# A nanobody against a bacterial DUF5615 domain

The target is a DUF5615 domain-containing protein from Bacteria, and the sequence below may be one domain of a longer protein. The binder is a nanobody. Both chains are numbered sequentially from their first residue.

Target sequence: MRFIADVNIPQLLITRLIDLDHNVLDIKKHNLEISDIEIIKIAKKESRVILTRDKDYIILVQFPRYQVPIIAIRLINQTDTQYITSKVLEFIKNNKESIILNSLTVIRENAATSYQYPL

Starting nanobody: QVQLQESGGGLVQPGGSLRLSCAASGLTSSIYFVGWFRQAPGKEREFVAMIRWRTGRTDYADSVKGRFTISRDNGKNTVYLQMDSLKPEDTAVYYCAAFTVGDEITPGRLVSGSWGQGTQVTVSS

Modelled complex:
Amino acid sequence: MRFIADVNIPQLLITRLIDLDHNVLDIKKHNLEISDIEIIKIAKKESRVILTRDKDYIILVQFPRYQVPIIAIRLINQTDTQYITSKVLEFIKNNKESIILNSLTVIRENAATSYQYPL
Amino acid sequence: QVQLQESGGGLVQPGGSLRLSCAASGLTSSIYFVGWFRQAPGKEREFVAMIRWRTGRTDYADSVKGRFTISRDNGKNTVYLQMDSLKPEDTAVYYCAAFTVGDEITPGRLVSGSWGQGTQVTVSS
């Protein structure tokens, strides 16, 4: 799959996705001041899934024009990069690409929920 | 209970400016962002601008970027929308809204929002 990683995504997760032959656009390497709307535009243009730790995208996709594939990482422990990485990789491994590419996915400790578009 | 009151709408000529205010009461630490939205007759409500409550980080719809500026008063629970270089297509009812994101796993309850009653902006020669 093709991803765009928001500035707060752990480098370990980015590295593991690349090692699994995914294409990852790392925002940290390009523009730290980029807005969420600009990230959505890139995701649409380049057919990328947004990886984010922020709630902004959860709210923005309530509006149809901003609906793009998103994996929102909403774990309580946001400092354990190995834990975060394993939770995200486990989700990607165990779920169909076609579901991920048409959903807002929210990853929590007890569940990963994919909300299929339209919402 | 969050309550939002918009003001500052009116009639203005193309190229003109208006400043909208949103007076908020009852905001809690759970509010994630406050934003401006608009709805023209016969159209869906659309996003205009938002500000993250804790960080002050802002974002804008493409149609208003460079012309509109969202801001907040540091000492008051007031959010502003400075609207410059107004065009007829900016004519709409403008709404202020405050949002939280919950832990709810049930569809349709992931996001909770409070909305103001709206203020009319009309851009006409």

The site mixes acid, base and grease. Target residues Asp36, Asp54 and Asp56 give it negative charge, and Lys55, Arg65 and Arg108 give it positive charge. Between them lie Ile37, Ile58, Ile59, Leu60, Phe63, Tyr66 and Tyr115. In the starting model, binder residues Tyr32, Arg52 and Arg57 faced the acidic part, while Phe33, Phe99, Val101, Leu110 and Val111 covered hydrophobic ground. Structures and binding outcomes alike are computed, the outcomes from modelled interface scores; nothing here was measured.

## 1. Gly102, Asp103 and Leu110

This candidate put glutamate in place of Gly102, tyrosine in place of Asp103 and valine in place of Leu110, all in CDR3. In the starting design, Gly102 and Asp103 only grazed the target's Arg108, while Leu110 packed against its Ile58 and Tyr115.

Binding was evaluated computationally for the three swaps together, which were predicted to hurt it badly. The starting design remained the current lead. No reliable placement emerged for the new side chains, so the model can't say which swap was costly. Valine is smaller than leucine and may have filled the hydrophobic spot less well.

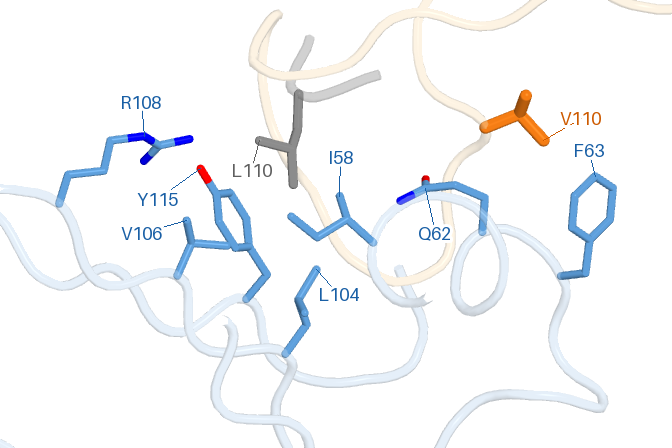
Valine in place of binder Leu110, laid onto the earlier pose, with the old side chain in gray, the new one in orange and target residues including Ile58, Arg108 and Tyr115 in blue. Dashes in these pictures mark polar contacts in a single prediction; the discussion ignores those that don't recur across predictions.

## 2. Tyr32 and Arg52

Arginine replaced Tyr32 in CDR1, and phenylalanine replaced Arg52 in CDR2. Tyr32 had packed on the target's Lys55 and Asp56, with hydrogen bonds to Asp56 and the backbone of Lys55. Arg52 had formed salt bridges with Asp54 and Asp56.

Adding both swaps should make binding tighter, by a clear margin, and the candidate became the current lead. The modelled pose shifted. Arg32 now formed a salt bridge with Asp56 and packed on Ile59, while Phe52 packed on Ile37 and Leu60. The likely reason is that the pair kept a positive charge beside the target's acid and gave its hydrophobic residues an aromatic partner.

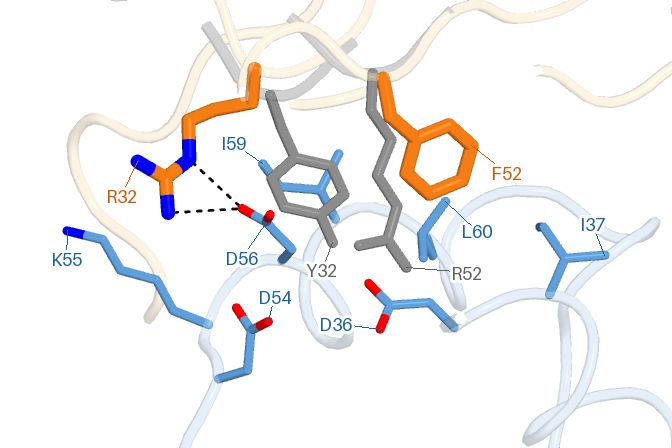
Arginine in place of binder Tyr32 and phenylalanine in place of Arg52, with the old binder laid onto the new pose, near target Ile37, Asp54, Asp56 and Leu60.

## 3. Phe33 and Gly102

Here isoleucine took the place of Phe33 in CDR1, and asparagine that of Gly102 in CDR3. Phe33 packed on the target's Asp56, Ile59 and Leu60; Gly102 had no steady contact.

Introduced into the binder, the two swaps gave an affinity predicted to be greatly improved, and they were carried forward in the new current lead. Ile33 still packed on Ile59 and Leu60 but no longer on Asp56, and Asn102 only brushed Arg108. Binder Arg32 gained a salt bridge with Asp54 and packing on Lys55 and Asp56. A smaller side chain at 33 may have given Arg32 more room, though the two swaps were not separated.

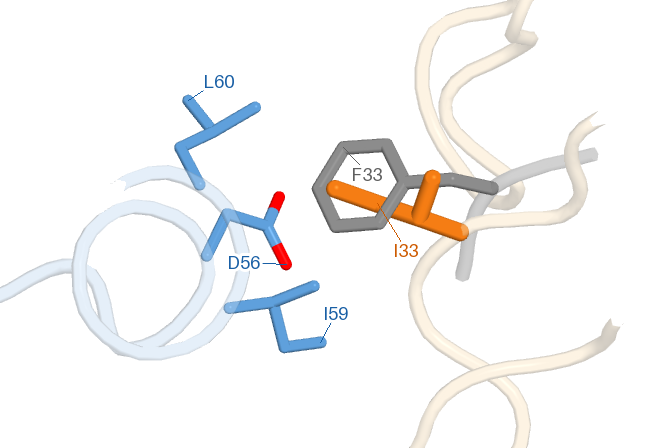
Isoleucine in place of binder Phe33, near target Asp56, Ile59 and Leu60.

## 4. Val101 and Leu110

Two CDR3 side chains were cut down, with alanine in place of Val101 and serine in place of Leu110. Val101 packed on the target's Lys55, Ile58 and Ile59, and Leu110 on its Ile58 and Tyr115.

Binding was evaluated in the model for this pair, which was expected to hurt it severely, so the current lead stood. Ala101 kept only Lys55, and Ser110 held no steady contact. The pose also moved, and binder Val111 lost Ile58 and Ile59. Less hydrophobic surface over the two isoleucines is the probable cause, shared between the swaps.

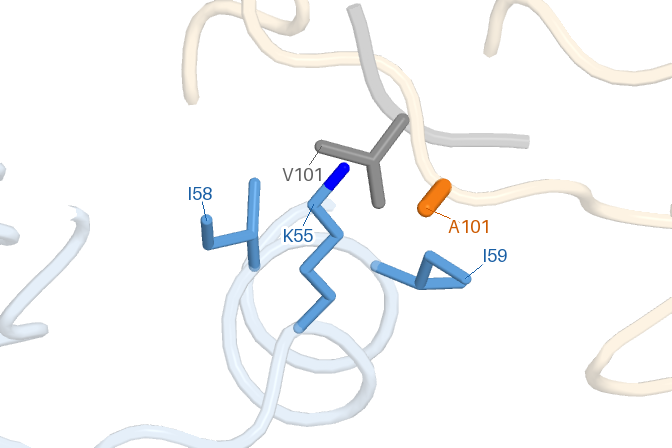
Alanine in place of binder Val101, near target Lys55, Ile58 and Ile59.

## 5. Phe52 and Asp103

Tyrosine stood in place of Phe52 in CDR2, and glutamate in place of Asp103 in CDR3. Phe52 packed on the target's Asp36, Ile37, Asp56 and Leu60, and Asp103 formed a salt bridge with its Arg74.

Adding these swaps should make binding weaker, according to the prediction, and the current lead was kept. Tyr52 gained a hydrogen bond to Asp36 but packed only on Asp56. Glu103 kept Arg74 and added a salt bridge with Lys55. The extra polar contacts did not make up the difference, perhaps because Tyr52 no longer covered Ile37 and Leu60.

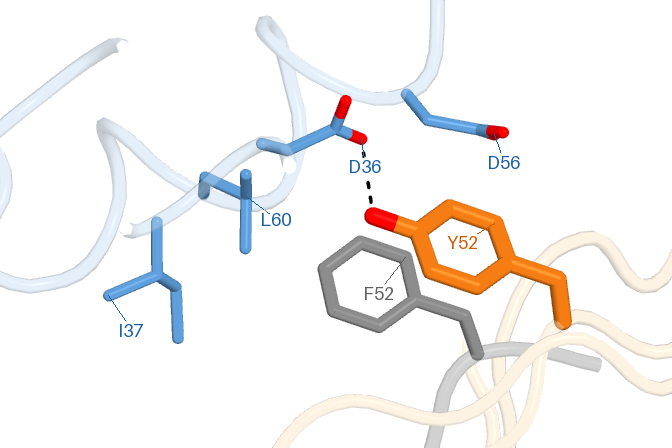
Tyrosine in place of binder Phe52, near target Asp36, Ile37, Asp56 and Leu60.

## 6. Asn102 and Val111

In CDR3, histidine replaced Asn102 and glycine replaced Val111. Asn102 made only a marginal contact with the target's Arg108, whereas Val111 packed on its Ile58, Ile59 and Gln62.

Introduced together, these swaps gave an affinity predicted to be heavily compromised, and the candidate was set aside. Neither new residue held a steady contact. The pose shifted, and binder Arg32 lost its packing on Lys55 and Asp56. Glycine has no side chain to cover the isoleucines, which probably mattered, although histidine's share is unknown.

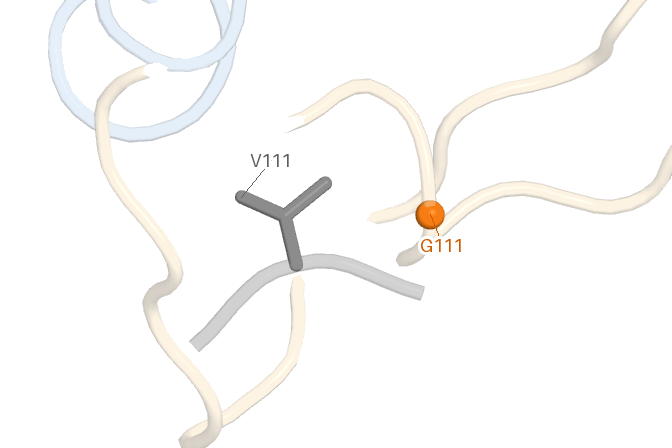
Glycine in place of binder Val111, with the old binder laid onto the new pose and no target residue close enough to be drawn.

## 7. Arg32 and Phe52

This candidate had serine in place of Arg32 and arginine in place of Phe52. Arg32 formed salt bridges with the target's Asp54 and Asp56, despite sitting near the like-charged Lys55. Phe52 packed on Asp36, Ile37, Asp56 and Leu60.

Binding was evaluated for the exchange, which was predicted to hurt it by a wide margin; the current lead did not change. Ser32 offered only slight contact. Arg52 formed salt bridges with Asp36 and Asp56 but no longer covered Ile37 or Leu60. The charge had in effect moved to position 52, likely at the expense of hydrophobic packing.

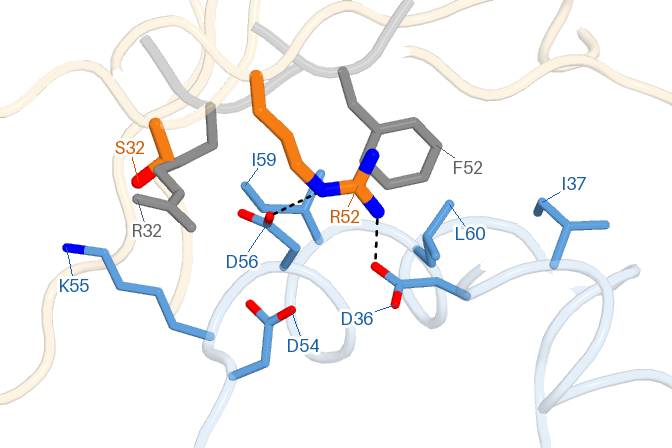
Serine in place of binder Arg32 and arginine in place of Phe52, near target Asp36, Ile37, Asp54, Asp56 and Leu60.

## 8. Asp59 and Phe99

Glycine was placed at Asp59 in CDR2 and arginine at Phe99 in CDR3. Asp59 formed a salt bridge with the target's Arg65, a hydrogen bond to its Tyr66 and packing on Ile37 and Tyr66. Phe99 packed on Ile59 and Phe63.

Adding the two swaps should make binding much weaker, by the model's estimate, and the current lead was retained. No dependable contacts could be assigned to either new residue. Glycine cannot supply the acid that paired with Arg65, and arginine puts charge where an aromatic ring met hydrophobic residues; either could be responsible.

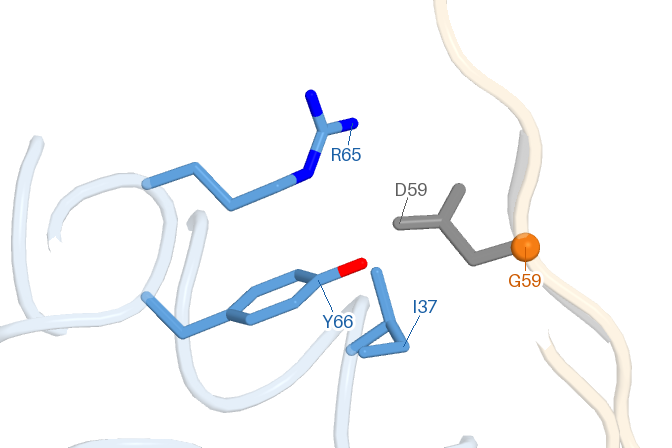
Glycine in place of binder Asp59, laid onto the earlier pose, near target Ile37, Arg65 and Tyr66.

## 9. Glu104 and Ile105

Aspartate replaced Glu104 and tryptophan replaced Ile105, both in CDR3. Glu104 was only just in reach of the target's Arg108, and Ile105 had no steady contact.

Introduced into the binder, the pair gave an affinity predicted to be conserved, so the current lead was left as it was. Asp104 and Trp105 each made no more than a faint contact with Arg108. With so little touching the target before or after, a small effect is unsurprising.

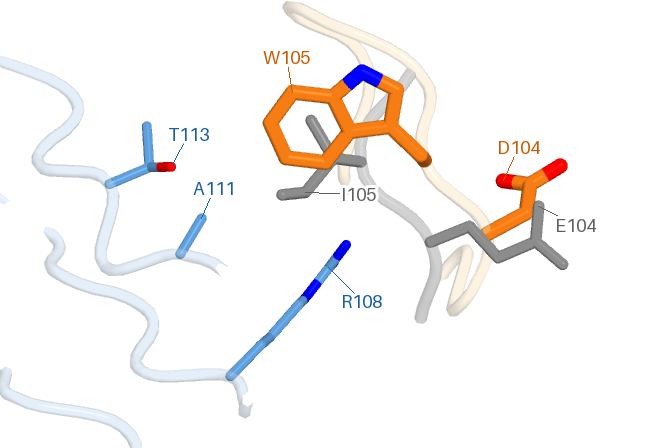
Tryptophan in place of binder Ile105 and aspartate in place of Glu104, near target Arg108, Ala111 and Thr113.

## 10. Ser30, Arg57 and Ile105

Three swaps came together: asparagine in place of Ser30 in CDR1, serine in place of Arg57 in CDR2 and proline in place of Ile105 in CDR3. Only Arg57 held steady contacts, a hydrogen bond to the backbone of the target's Glu33 and packing on its Ser35.

Binding was evaluated for the trio, which was predicted to help it, and the candidate became the current lead. Asn30 and Ser57 had no steady contact, and Pro105 scarcely met Arg108. The contacts do not explain the gain, and no single swap can be credited.

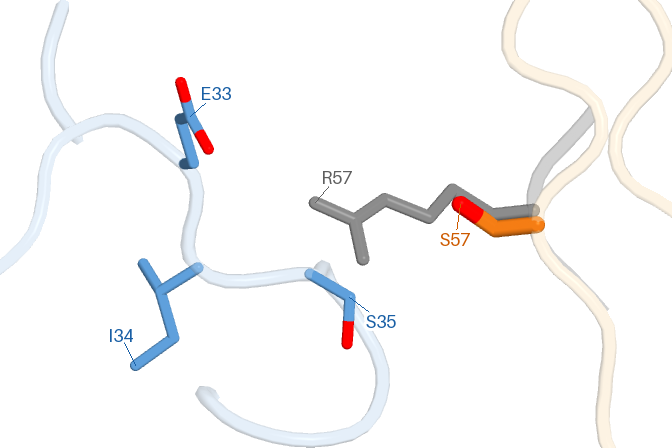
Serine in place of binder Arg57, near target Glu33, Ile34 and Ser35.

## 11. Asp59, Pro105 and Val111

Leucine took the place of Asp59, glutamate that of Pro105 and serine that of Val111. Asp59 still had its salt bridge with the target's Arg65 and its contacts with Ile37 and Tyr66. Pro105 lay at the edge of Arg108, and Val111 packed on Ile58, Ile59 and Gln62.

Adding all three should make binding far weaker, on the model's reckoning, and the current lead held. The new residues had no trustworthy placement. Loss of the acid at 59 and of hydrophobic bulk at 111 are both plausible causes.

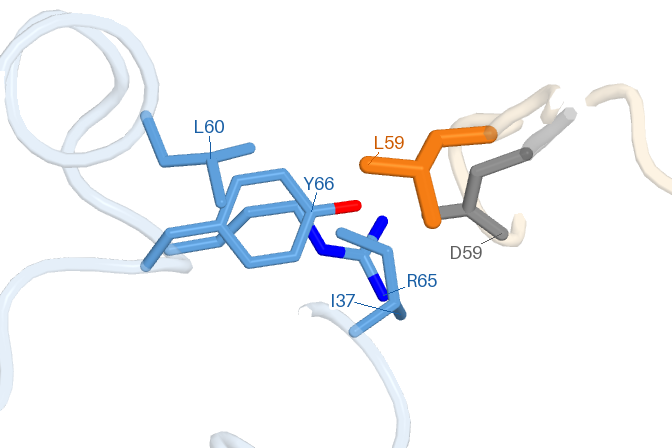
Leucine in place of binder Asp59, near target Ile37, Leu60, Arg65 and Tyr66.

## 12. Met50 and Leu110

Valine replaced Met50 in CDR2, and tyrosine replaced Leu110 in CDR3. Met50 packed on the target's Leu60 and Tyr66, and Leu110 on its Ile58 and Tyr115.

Introduced as a pair, the swaps gave an affinity predicted to be severely compromised, so they were not carried forward. Val50 made only glancing contact with Tyr66. Tyr110 packed on Val106 and Tyr115 but not Ile58, and binder Val101 lost Ile58 too. The smaller side chain at 50 and the poorer cover of Ile58 may both have contributed.

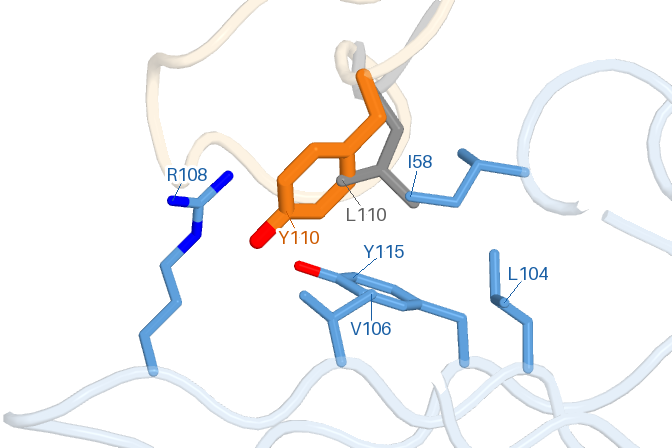
Tyrosine in place of binder Leu110, near target Ile58, Val106, Arg108 and Tyr115.

## 13. Phe52, Asp59 and Pro105

This candidate combined tyrosine in place of Phe52, leucine in place of Asp59 and valine in place of Pro105. Phe52 packed on the target's Asp36, Ile37, Asp56 and Leu60; Asp59 bridged to Arg65 and contacted Ile37 and Tyr66; Pro105 had a weak contact with Arg108.

Binding was evaluated for the combination, which was predicted to hurt it greatly, leaving the current lead in place. Tyr52 had a hydrogen bond to Asp36 and packing on Asp56 alone. Leu59 packed only on Ile37, and Val105 was as marginal as proline. Uncharged leucine could not pair with Arg65, a likely part of the loss.

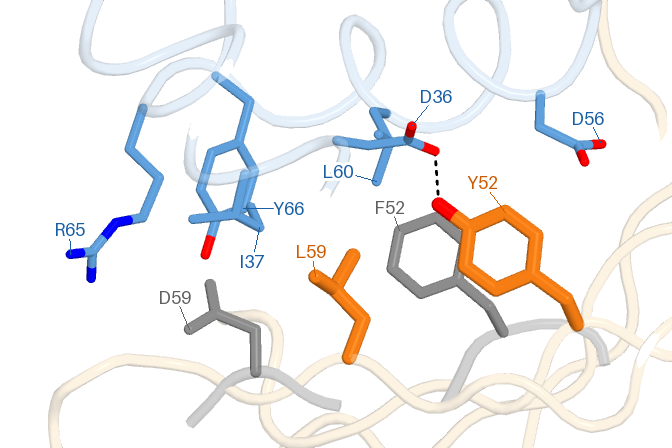
Tyrosine in place of binder Phe52 and leucine in place of Asp59, near target Asp36, Ile37, Leu60, Arg65 and Tyr66.

## 14. Ile33, Asp59 and Val111

Arginine was introduced at Ile33, tyrosine at Asp59 and glutamine at Val111. Ile33 packed on the target's Ile59 and Leu60, Asp59 paired with Arg65 and met Ile37 and Tyr66, and Val111 packed on Ile58, Ile59 and Gln62.

Adding these swaps should make binding markedly weaker, the model suggested, and the current lead stayed. No firm contacts could be read for them. Two hydrophobic residues had become charged or polar and the acid at 59 was gone, so the loss cannot be assigned to one position.

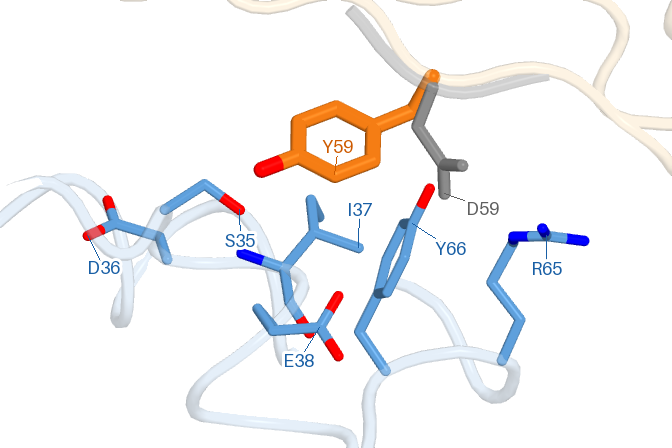
Tyrosine in place of binder Asp59, laid onto the earlier pose, near target Ile37, Glu38, Arg65 and Tyr66.

## 15. Glu104 and Leu110

Glutamine replaced Glu104, and tyrosine again replaced Leu110. Glu104 was at the fringe of the target's Arg108, while Leu110 packed on Ile58 and Tyr115.

Introduced into the binder, the two swaps gave an affinity predicted to be compromised, and the current lead was unchanged. Gln104 was no closer to Arg108. Tyr110 packed on Val106 and Tyr115 but gave up Ile58, as did binder Val101. Reduced cover of Ile58 is the likelier explanation, since position 104 changed little.

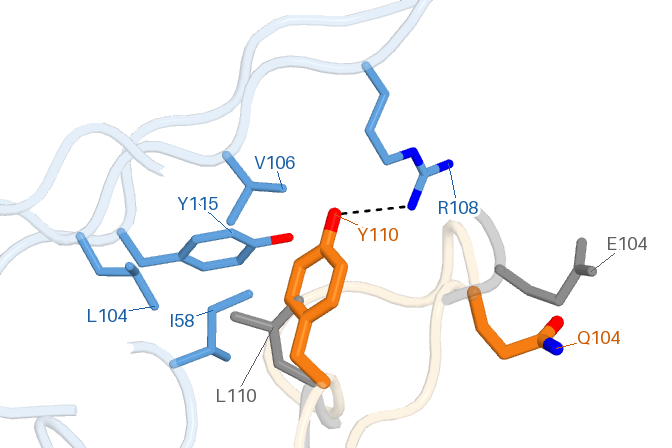
Tyrosine in place of binder Leu110 and glutamine in place of Glu104, near target Ile58, Val106, Arg108 and Tyr115.

## 16. Pro105 and Leu110

Leucine stood in place of Pro105 and tryptophan in place of Leu110. Pro105 had slight contact with the target's Arg108; Leu110 had its usual packing on Ile58 and Tyr115.

Binding was evaluated for both swaps, which were predicted to hurt it, and the current lead remained. Leu105 now packed on Arg108, and Trp110 reached Ile58, Val106 and Tyr115. Yet binder Val101 lost Ile58, perhaps because the bulkier tryptophan disturbed its neighbor. More contact at 110 did not mean a better prediction.

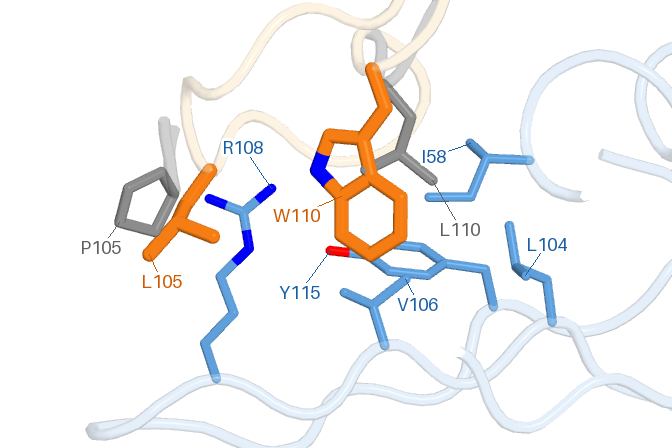
Tryptophan in place of binder Leu110 and leucine in place of Pro105, near target Ile58, Val106, Arg108 and Tyr115.

## 17. Thr100, Glu104 and Leu110

Methionine replaced Thr100, tryptophan replaced Glu104 and tyrosine replaced Leu110. Thr100 and Glu104 made only minor contact with the target's Ile59 and Arg108 respectively, and Leu110 packed on Ile58 and Tyr115.

Adding the three swaps should make binding a great deal weaker, by prediction, so the current lead was kept. Met100 gained nothing firm, and Trp104 had no steady contact. Tyr110 packed on Ile58, Val106 and Tyr115, with a hydrogen bond to Tyr115, but binder Val101 again lost Ile58. The contacts do not fully explain so large a drop.

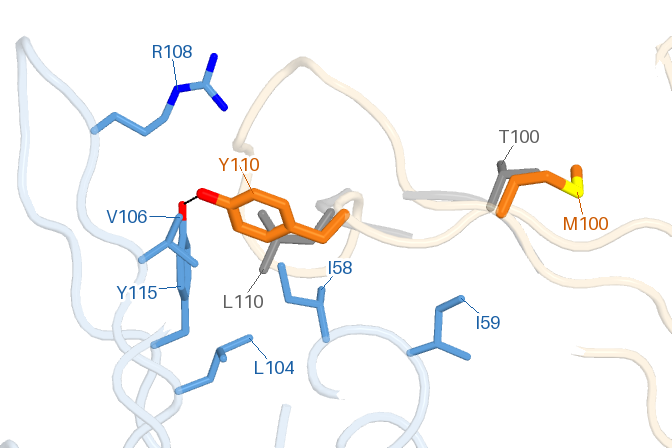
Tyrosine in place of binder Leu110 and methionine in place of Thr100, near target Ile58, Ile59, Val106 and Tyr115.

## 18. Arg32, Phe52 and Thr106

Glutamine took the place of Arg32, arginine that of Phe52 and leucine that of Thr106. Arg32 formed salt bridges with the target's Asp54 and Asp56, Phe52 packed on Asp36, Ile37, Asp56 and Leu60, and Thr106 had no steady contact.

Introduced together, they gave an affinity predicted to be profoundly compromised, and the current lead was not replaced. Gln32 kept a hydrogen bond to Asp56 but no salt bridge. Arg52 paired with Asp36 and Asp56 without covering Ile37 or Leu60, and Leu106 just reached Tyr115. Lost charge at 32 and lost hydrophobic cover at 52 probably both counted.

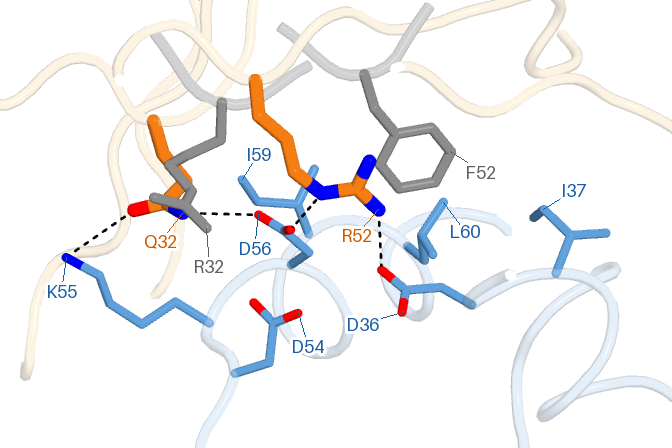
Glutamine in place of binder Arg32 and arginine in place of Phe52, near target Asp36, Ile37, Asp54, Asp56 and Leu60.

## The final design

The best design overall was the lead set in the tenth trial. It carried Asn30, Arg32, Ile33, Phe52, Ser57, Asn102 and Pro105, and was predicted to bind far better than the start, with a confidently modelled interface.

Final nanobody: QVQLQESGGGLVQPGGSLRLSCAASGLTSNIRIVGWFRQAPGKEREFVAMIFWRTGSTDYADSVKGRFTISRDNGKNTVYLQMDSLKPEDTAVYYCAAFTVNDEPTPGRLVSGSWGQGTQVTVSS

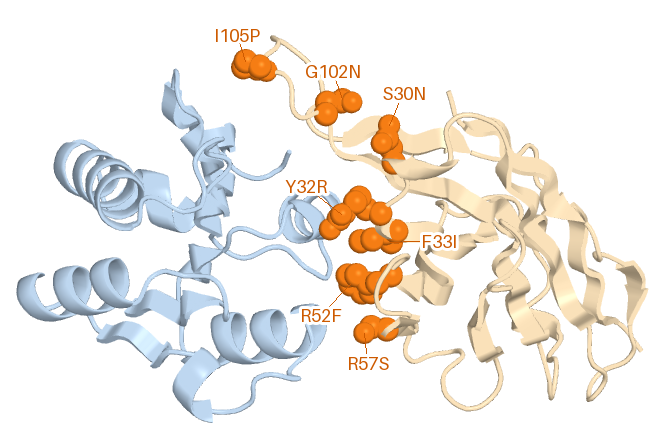
The whole final complex, with the target in pale blue, the binder in pale orange and the side chains that differ from the start shown as orange spheres.

## What this target wants from a binder

The predictions favor a positive charge at binder position 32, facing the target's Asp54 and Asp56, and a hydrophobic aromatic at 52, covering Ile37 and Leu60. Arginine at 52 fared badly both times it returned, though always with Arg32 removed, and tyrosine there also sat in weaker candidates.

Position 59 favors an acid, which can pair with Arg65. Glycine, leucine and tyrosine all appeared in much weaker candidates, never alone.

The hydrophobic center, Ile58, Ile59 and Leu60, favors compact greasy side chains: isoleucine at 33, and valine at 101 and 111. Phenylalanine at 99 and methionine at 50 extend that cover to Phe63 and Tyr66. Polar, charged or trimmed replacements at these positions are best avoided, although each was tested only in company. At 110, leucine looks well sized: valine, serine, tyrosine and tryptophan all came in weaker candidates.

Positions 104 and 105 sit at the edge near Arg108 and seem to matter less, though the gain that arrived with Asn30, Ser57 and Pro105 remains unexplained. Testing those three swaps singly would be a useful next step.